The starting design is a 65-residue minibinder that lays three strands against a bacterial acetyltransferase, at a site made mostly of loops. All structures and outcomes here are computed predictions, not assay results.

Target sequence: MKKLILWGSGGHAREVLHMCGQLGIEVAGFLDERPEMKGRFVDDIEVLGTLSDIYHLRDQAEIFCASVGDPSLKKRFSEMTRSAGFQFAPPLIHPVVNISNRNTIGIGSVICEGTIMTTNIRIGDHVIINRGTNISHDNIIEDYATISPGGNIAGNVTVKEGAYIGIGSSIREKVIIGAWSMIGGGAFVKDDVPEKSLYAGVPAVFKKRLEE

Starting design: GIDLSAVRYQSFKFRRRNDDGELAYYYLFLIRFRDDGVTQHRYAYLEMVGDDDAAAAEALEEVLS

Computed backbone of the complex, before any changes:
């Protein structure tokens, strides 16, 4: 098993570090774009700098991008990582999560503790399925999507590329959450959400268009 | 010691580029075992080069060695 290096050194990156310890996976360090972070220790793990500082580790370590929550950051970091010739980490799955063989999970995604997944679920690359989330049959969760803790996703839901599902939200059956959209925390979404839109509330309604 | 009679695992397939740069299937193993009465979890993955039983045996050997 190669060592991992985690993009970001914030709260979610520290939760991923914790999970790596539970899995017996060695973490060689964090990456962070803030120059003042280089050389600091976060939870006893060094912040190594950026990709240019770790080029010598390219054959010894794999990069995990889903250690930051923002979908656009995950996409940008994944593109930088690939362009620099690094390999991505495999899917990271909390050891107590039960996974069906009918499910697929993409490279660099993370399935956090307390996630319940049933069957015929397709999860893309660099996806976050955060703690205590219910993912139902025939769900499709596309690349770079972030499902915050406590999400309740009913059957036949599609969460498109880069969508952000706020903490404790519930999504009605057969809804499509458009690409790069955002669902406010605690929302109940009963209707399709257009791309690049913020929806919030119970029931969730349009709040504003989001800029890229 | 490790209690081989209590080893449990889940397996999962995923795809990524291998060392030759080609897309390949891999097995991911989430392995649970006891070592001197203490429950341990390990994470192992291997490129698919045979049937599932061969990949499982390889993963168990790697973790337990």
């Amino acid at each position: 098993m190669k060592k991992l290096i985690l993009w970001g050194s914030g709260g979610h990156a520290r939760e991923v570090l914790h999970m790596c310890g539970q899995l017996g996976i060695e973490v060689a360090g964090f990456l962070d774009e803030r120059p003042e972070m280089k050389g600091r220790f976060v939870d006893d793990i060094e912040v190594l700098g950026t990709l240019s500082d770790i080029y010598h580790l390219r054959d010894q370590a794999e990069i995990f991008c889903a250690s930051v929550g923002d979908p656009s950051l995950k996409k940008r970091f994944s593109e930088m990582t690939r362009s620099a010739g690094f390999q991505f980490a495999p899917p990271l799955i909390h050891p107590v999560v039960n996974i069906s063989n009918r499910n697929t999970i993409g490279i660099g995604s993370v399935i956090c503790e307390g996630t319940i997944m049933t069957t015929n679920i397709r999860i893309g690359d660099h996806v976050i399925i955060n703690r205590g989330t219910n993912i139902s049959h025939d769900n499709i969760i596309e690349d770079y999507a972030t499902i915050s803790p406590g999400g309740n996703i009913a059957g036949n839901v599609t969460v498109k590329e880069g969508a952000y599902i706020g903490i404790g939200s519930s999504i009605r059956e057969k809804v499509i959450i458009g690409a790069w959209s955002m669902i406010g925390g605690g929302a109940f979404v009963k209707d399709d959400v257009p791309e690049k839109s913020l929806y919030a509330g119970v029931p969730a309604v349009f709040k504003k268009r989001l800029e890229e | 010691g490790i209690d081989l009679s209590a080893v449990r695992y889940q397996s999962f397939k995923f795809r990524r580029r291998n060392d030759d740069g080609e897309l390949a299937y891999y097995y991911l193993f989430l392995i649970r075992f006891r070592d001197d009465g203490v429950t341990q979890h390990r994470y192992a993955y291997l490129e698919m080069v045979g049937d599932d039983d061969a990949a499982a045996a390889e993963a168990l050997e790697e973790v337990l060695s």

On the binder's first strand, F12 and F14 cover the nonpolar surface around target P91, Q10 and R17 make hydrogen bonds, and R16 forms a salt bridge with target E62. The second strand sets L30 against target I93. On the third, H41 meets target P95, while Y43 and Y45 lie beside target M1.

Due to Y43M, the predicted interaction is greatly reinforced. Methionine keeps the tyrosine's contacts with target M1, L23, I25 and L92 and its main-chain hydrogen bond to L23, but gives up bonds to the target backbone at P91, L92 and I93. A flexible, nonpolar side chain probably fits this hydrophobic patch better than a rigid ring. This variant becomes the parent sequence, on which further changes are made.

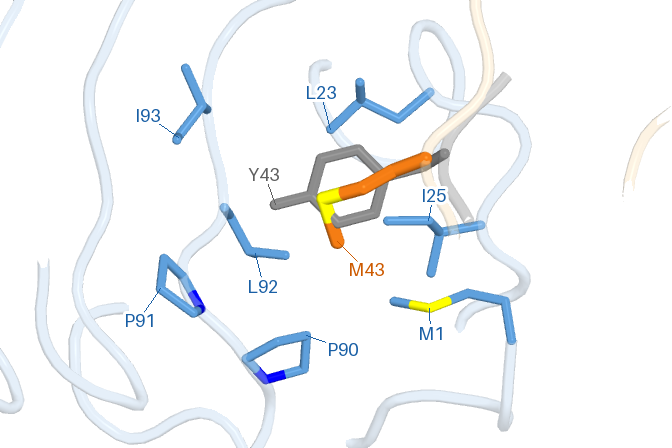
Y43M near target M1, L23, I25 and L92, with the old side chain gray, the new one orange and target residues blue. Throughout, dashed lines are the polar contacts of just the one model drawn; the text goes by what most predictions agree on, which may be fewer bonds.

Under R17P, H41S and E62F, the binder's modelled affinity moves downward, and the parent sequence stays. Proline retains the backbone bond to target Q87 and removes a positive charge near target R82, serine still meets target P95, and binder position 62 still grazes target M1. These contacts do not explain the decline.

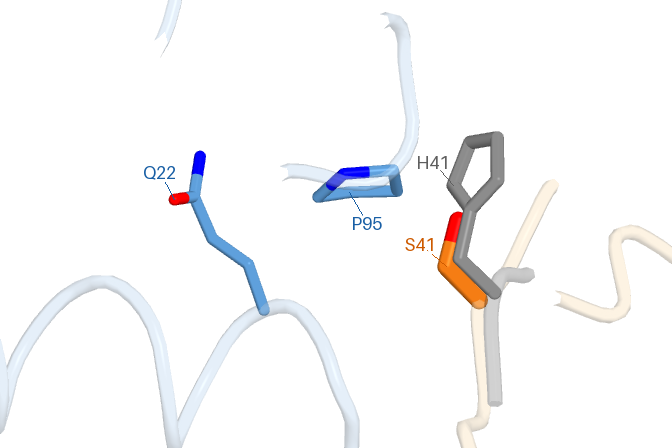
H41S beside target Q22 and P95.

L28P appears strongly detrimental to predicted binding and is dropped. The leucine only brushes target P90, P91 and I93, yet with proline the binder cannot be placed reliably on the target. Proline lacks the amide hydrogen that strands use to pair, so it may disrupt the sheet at the second strand.

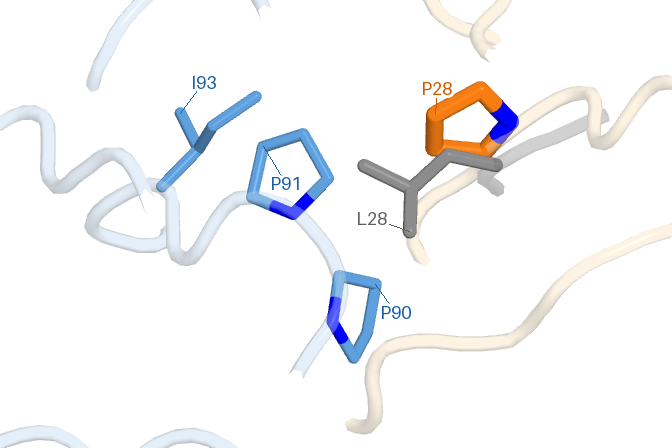
L28P with target P90, P91 and I93.

Due to Y25W, D52E and L60I, the computed interaction is reinforced, and all three join the parent sequence. Binder position 25 is on the second strand and the others are on the helix, and none has a consistent target contact before or after. Binder R17 no longer sits near the like charge of target R82, which might help, but no single change can be credited.

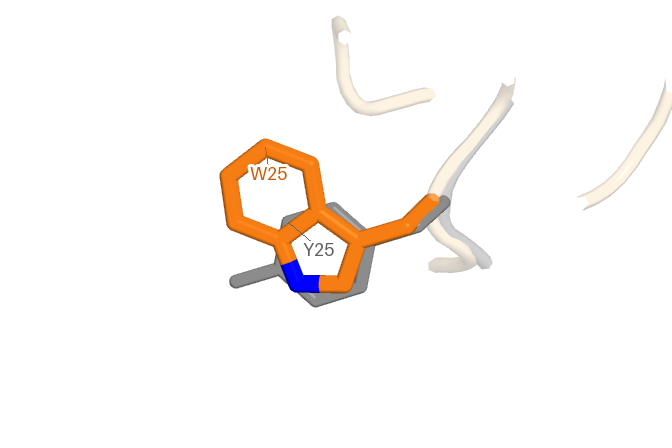
Y25W, with no target residue close enough to be drawn.

Under R16V, the expected affinity falls sharply, so arginine stays. It pairs with target E62, hydrogen-bonds to the backbone of target F88 and lies along target Q87 and I107. Valine keeps only the I107 contact, and binder R17 also loses its bond to Q87. A short, uncharged side chain presumably cannot secure this polar edge of the site.

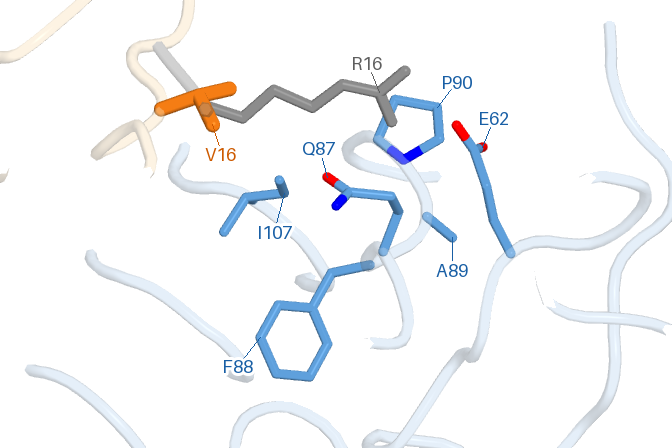
R16V with target E62, Q87, F88 and I107.

Together, R17E and L28R appear very harmful to modelled binding, and neither is kept. The new arginine touches target I93 and bonds to its backbone, while binder L30 shifts from I93 to target P95. The glutamate lacks R17's backbone bond to target Q87, and binder Q10 loses its bond to target V97. A charge on the nonpolar surface may be costly, though the two effects cannot be separated.

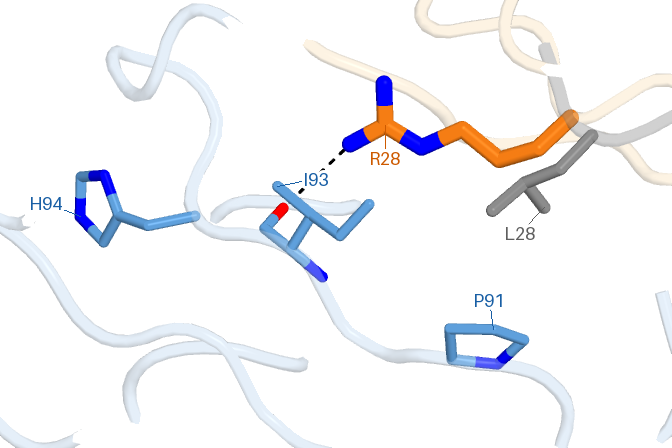
L28R near target P91, I93 and H94.

Due to L30F, the predicted interaction is undermined, and leucine remains. The ring keeps the contact with target I93 and extends to target L23, while binder L28 settles against target P91. However, binder Q10 loses its bond to the backbone of target V97. The extra bulk may shift how the sheet sits, so added contact need not mean a better fit.

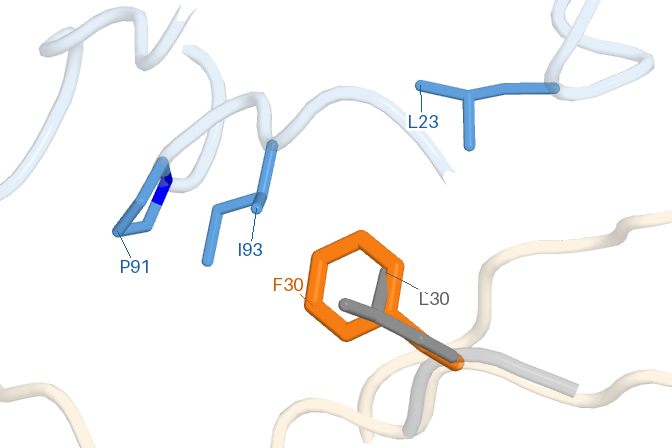
L30F with target L23, P91 and I93.

Under R15Y and E62F, the binder's computed affinity declines, and the parent sequence stands. Before and after, position 15 on the first strand just skims target I107, as position 62 on the helix does target M1. The contacts offer no explanation. Both variants carrying E62F fare worse, but neither tests it alone.

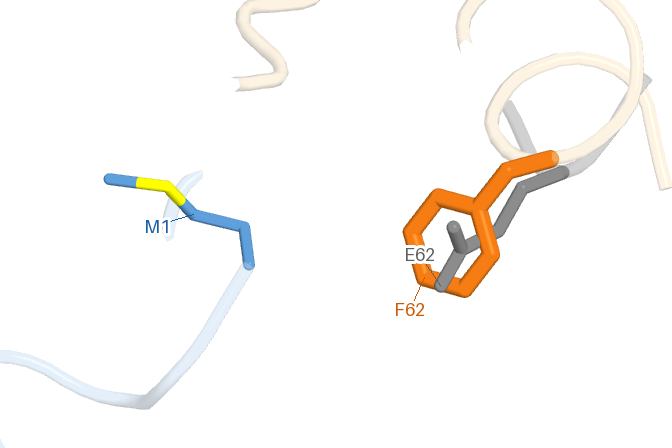
Binder change E62F beside target M1.

F14L appears highly detrimental to predicted binding and is set aside. Phenylalanine spans target P90 and P91, whereas leucine reaches only P91. Binder L28 gains contact with that proline, but binder R16 stops resting against target Q87 and binder M43 leaves target I25. Aromatic rings stack well on prolines, which is probably what leucine cannot reproduce.

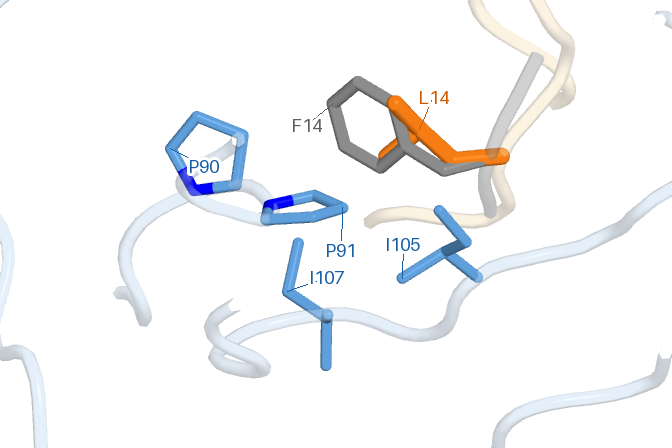
F14L with target P90, P91, I105 and I107.

Due to F14Y and R16Y, the modelled interaction is severely undermined, and both are discarded. Binder Y14 still covers target P90 and P91 and adds target I107. Binder Y16 keeps the bond to the backbone of target F88 but loses the salt bridge with target E62, and binder R17 again lets go of target Q87. The resemblance to R16V points to the missing arginine, without clearing F14Y.

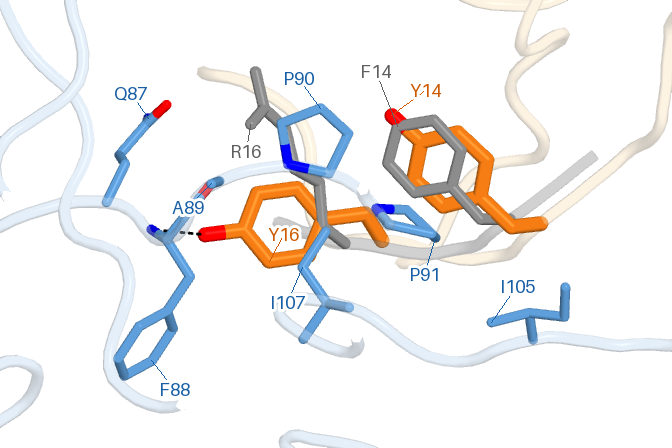
F14Y and R16Y near target Q87, F88, P90, P91 and I107.

Under H41M, the expected affinity moves steeply downward, so histidine is retained. Both side chains rest on target P95, and the contacts do not account for the loss. The flat, partly polar ring may suit this spot better than a flexible hydrophobic chain.

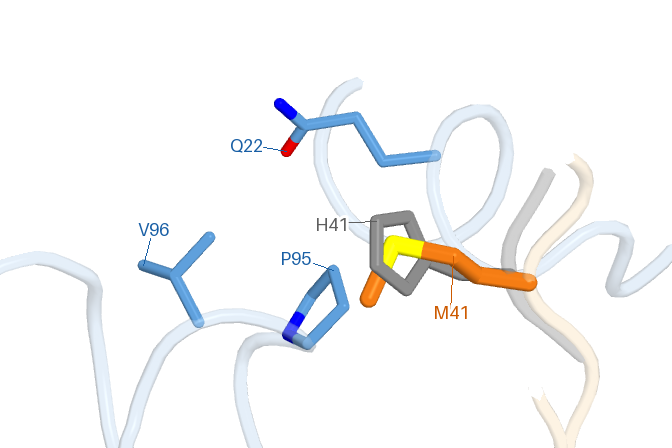
H41M beside target Q22, P95 and V96.

The pair R42Y and M43L appears very damaging to computed binding and is not carried forward. In the parent sequence, R42 touches target G24 and M43 nestles among target M1, L23, I25 and L92. The variant has no dependable bound structure to compare. Branched leucine might fit the patch poorly, but the tyrosine could equally be responsible.

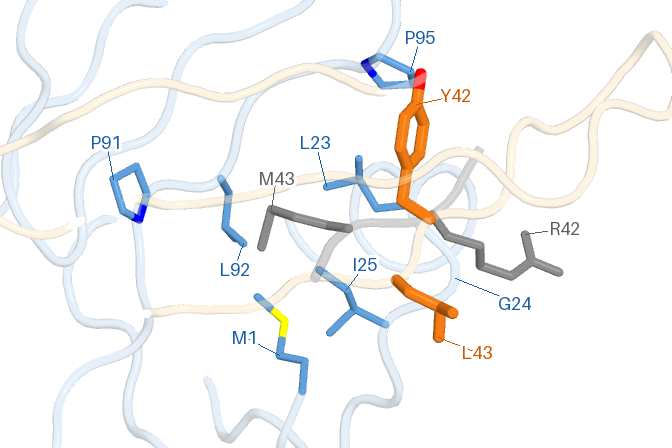
R42Y and M43L with target M1, L23, G24, I25 and L92.

Due to R16M and M43Y, the predicted interaction is weakened, leaving the parent sequence in place. Binder M16 touches target P90 but loses the arginine's salt bridge and hydrogen bond, and the link from binder R17 to target Q87 goes too. The restored Y43 occupies its hydrophobic patch and bonds to the backbone of target P91. The decline is milder than the single changes at these positions would suggest, so their effects may not simply add.

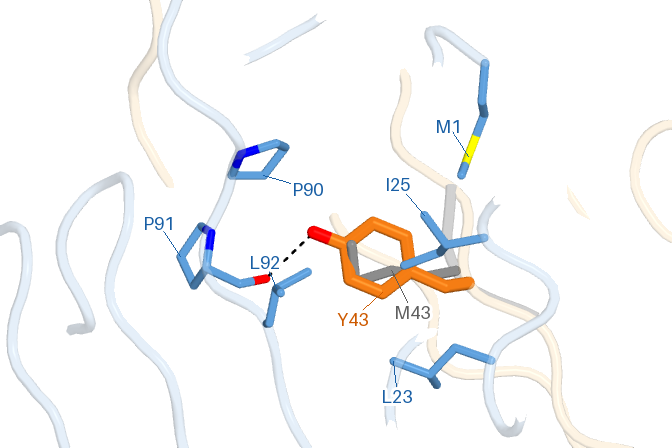
M43Y among target M1, L23, I25, P91 and L92.

Under Y45W and E62A, the binder's modelled affinity moves upward, and both enter the parent sequence. Tryptophan preserves the tyrosine's contacts with target M1 and P90 and its hydrogen bond to target E62, and now also presses against target L4, I25 and E62. On the binder's helix, A62 gives up a faint touch of target M1. Binder M43 gains target I93 and binder A44 gains target M1, while binder Q10 and R42 release target V97 and G24, respectively. The larger ring is the likelier source of the gain, though it is not tested alone.

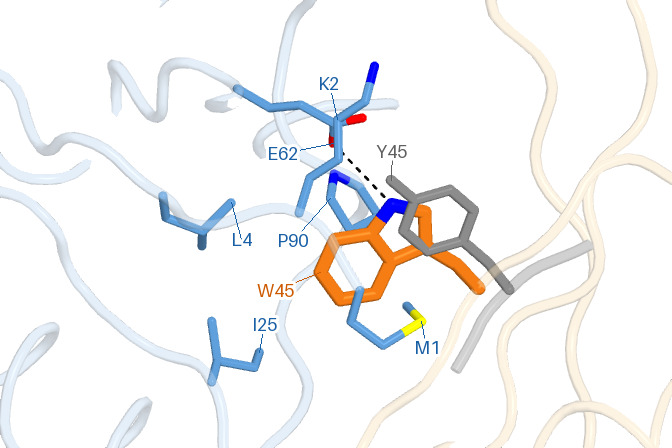
Y45W with target M1, L4, I25, E62 and P90.

H41I with M43W appears strongly detrimental to expected binding, and neither is adopted. Isoleucine still meets target P95. Tryptophan bonds to the backbone of target P91 but loses target L92. Binder L30 slides from target I93 to P95, whose backbone now bonds to binder R32. Crowding by tryptophan is plausible, but H41M suggests that losing the histidine could be enough.

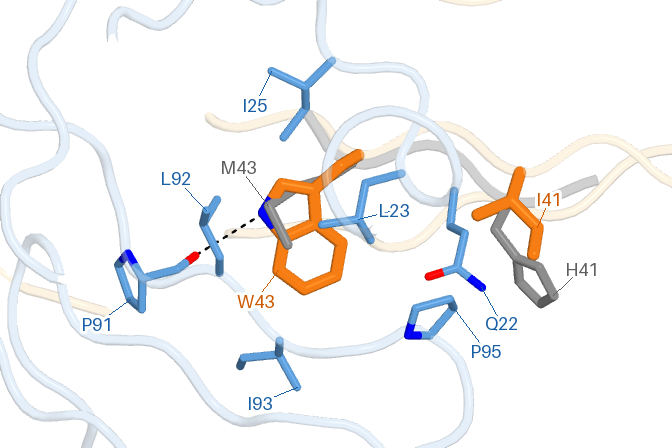
H41I and M43W near target L23, I25, P91, L92, I93 and P95.

The best design overall carries Y25W, Y43M, Y45W, D52E, L60I and E62A. It is predicted to bind far better than the start, and its interface is modelled with confidence.

Final design: GIDLSAVRYQSFKFRRRNDDGELAWYYLFLIRFRDDGVTQHRMAWLEMVGDEDAAAAEAIEAVLS

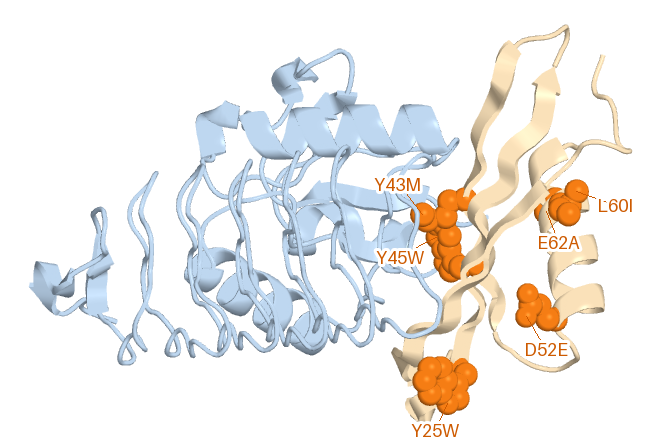
The whole final complex, with the target pale blue, the binder pale orange and side chains that differ from the start as orange spheres.

Against this target, the predictions favor an intact sheet with a closely fitted nonpolar face and a charged anchor. At binder position 43 they favor flexible methionine, against target L23, I25, L92 and I93. They prefer phenylalanine at binder position 14, over target P90 and P91, and histidine at binder position 41, on target P95. The anchor is binder R16, with the length and charge to reach both target E62 and the backbone of target F88. Tryptophan at binder position 45 seems to combine broad packing with a hydrogen bond to target E62, although the evidence comes from a paired change.

The predictions also favor keeping the binder's leucines at 28 and 30, beside target I93. They argue against proline at 28, a bulkier ring at 30, leucine at 14 and the tested replacements of R16, H41 and M43, and less certainly against a charge at 28. Extra contacts or hydrogen bonds do not by themselves improve predicted binding, and they need to be weighed against the fit they disturb.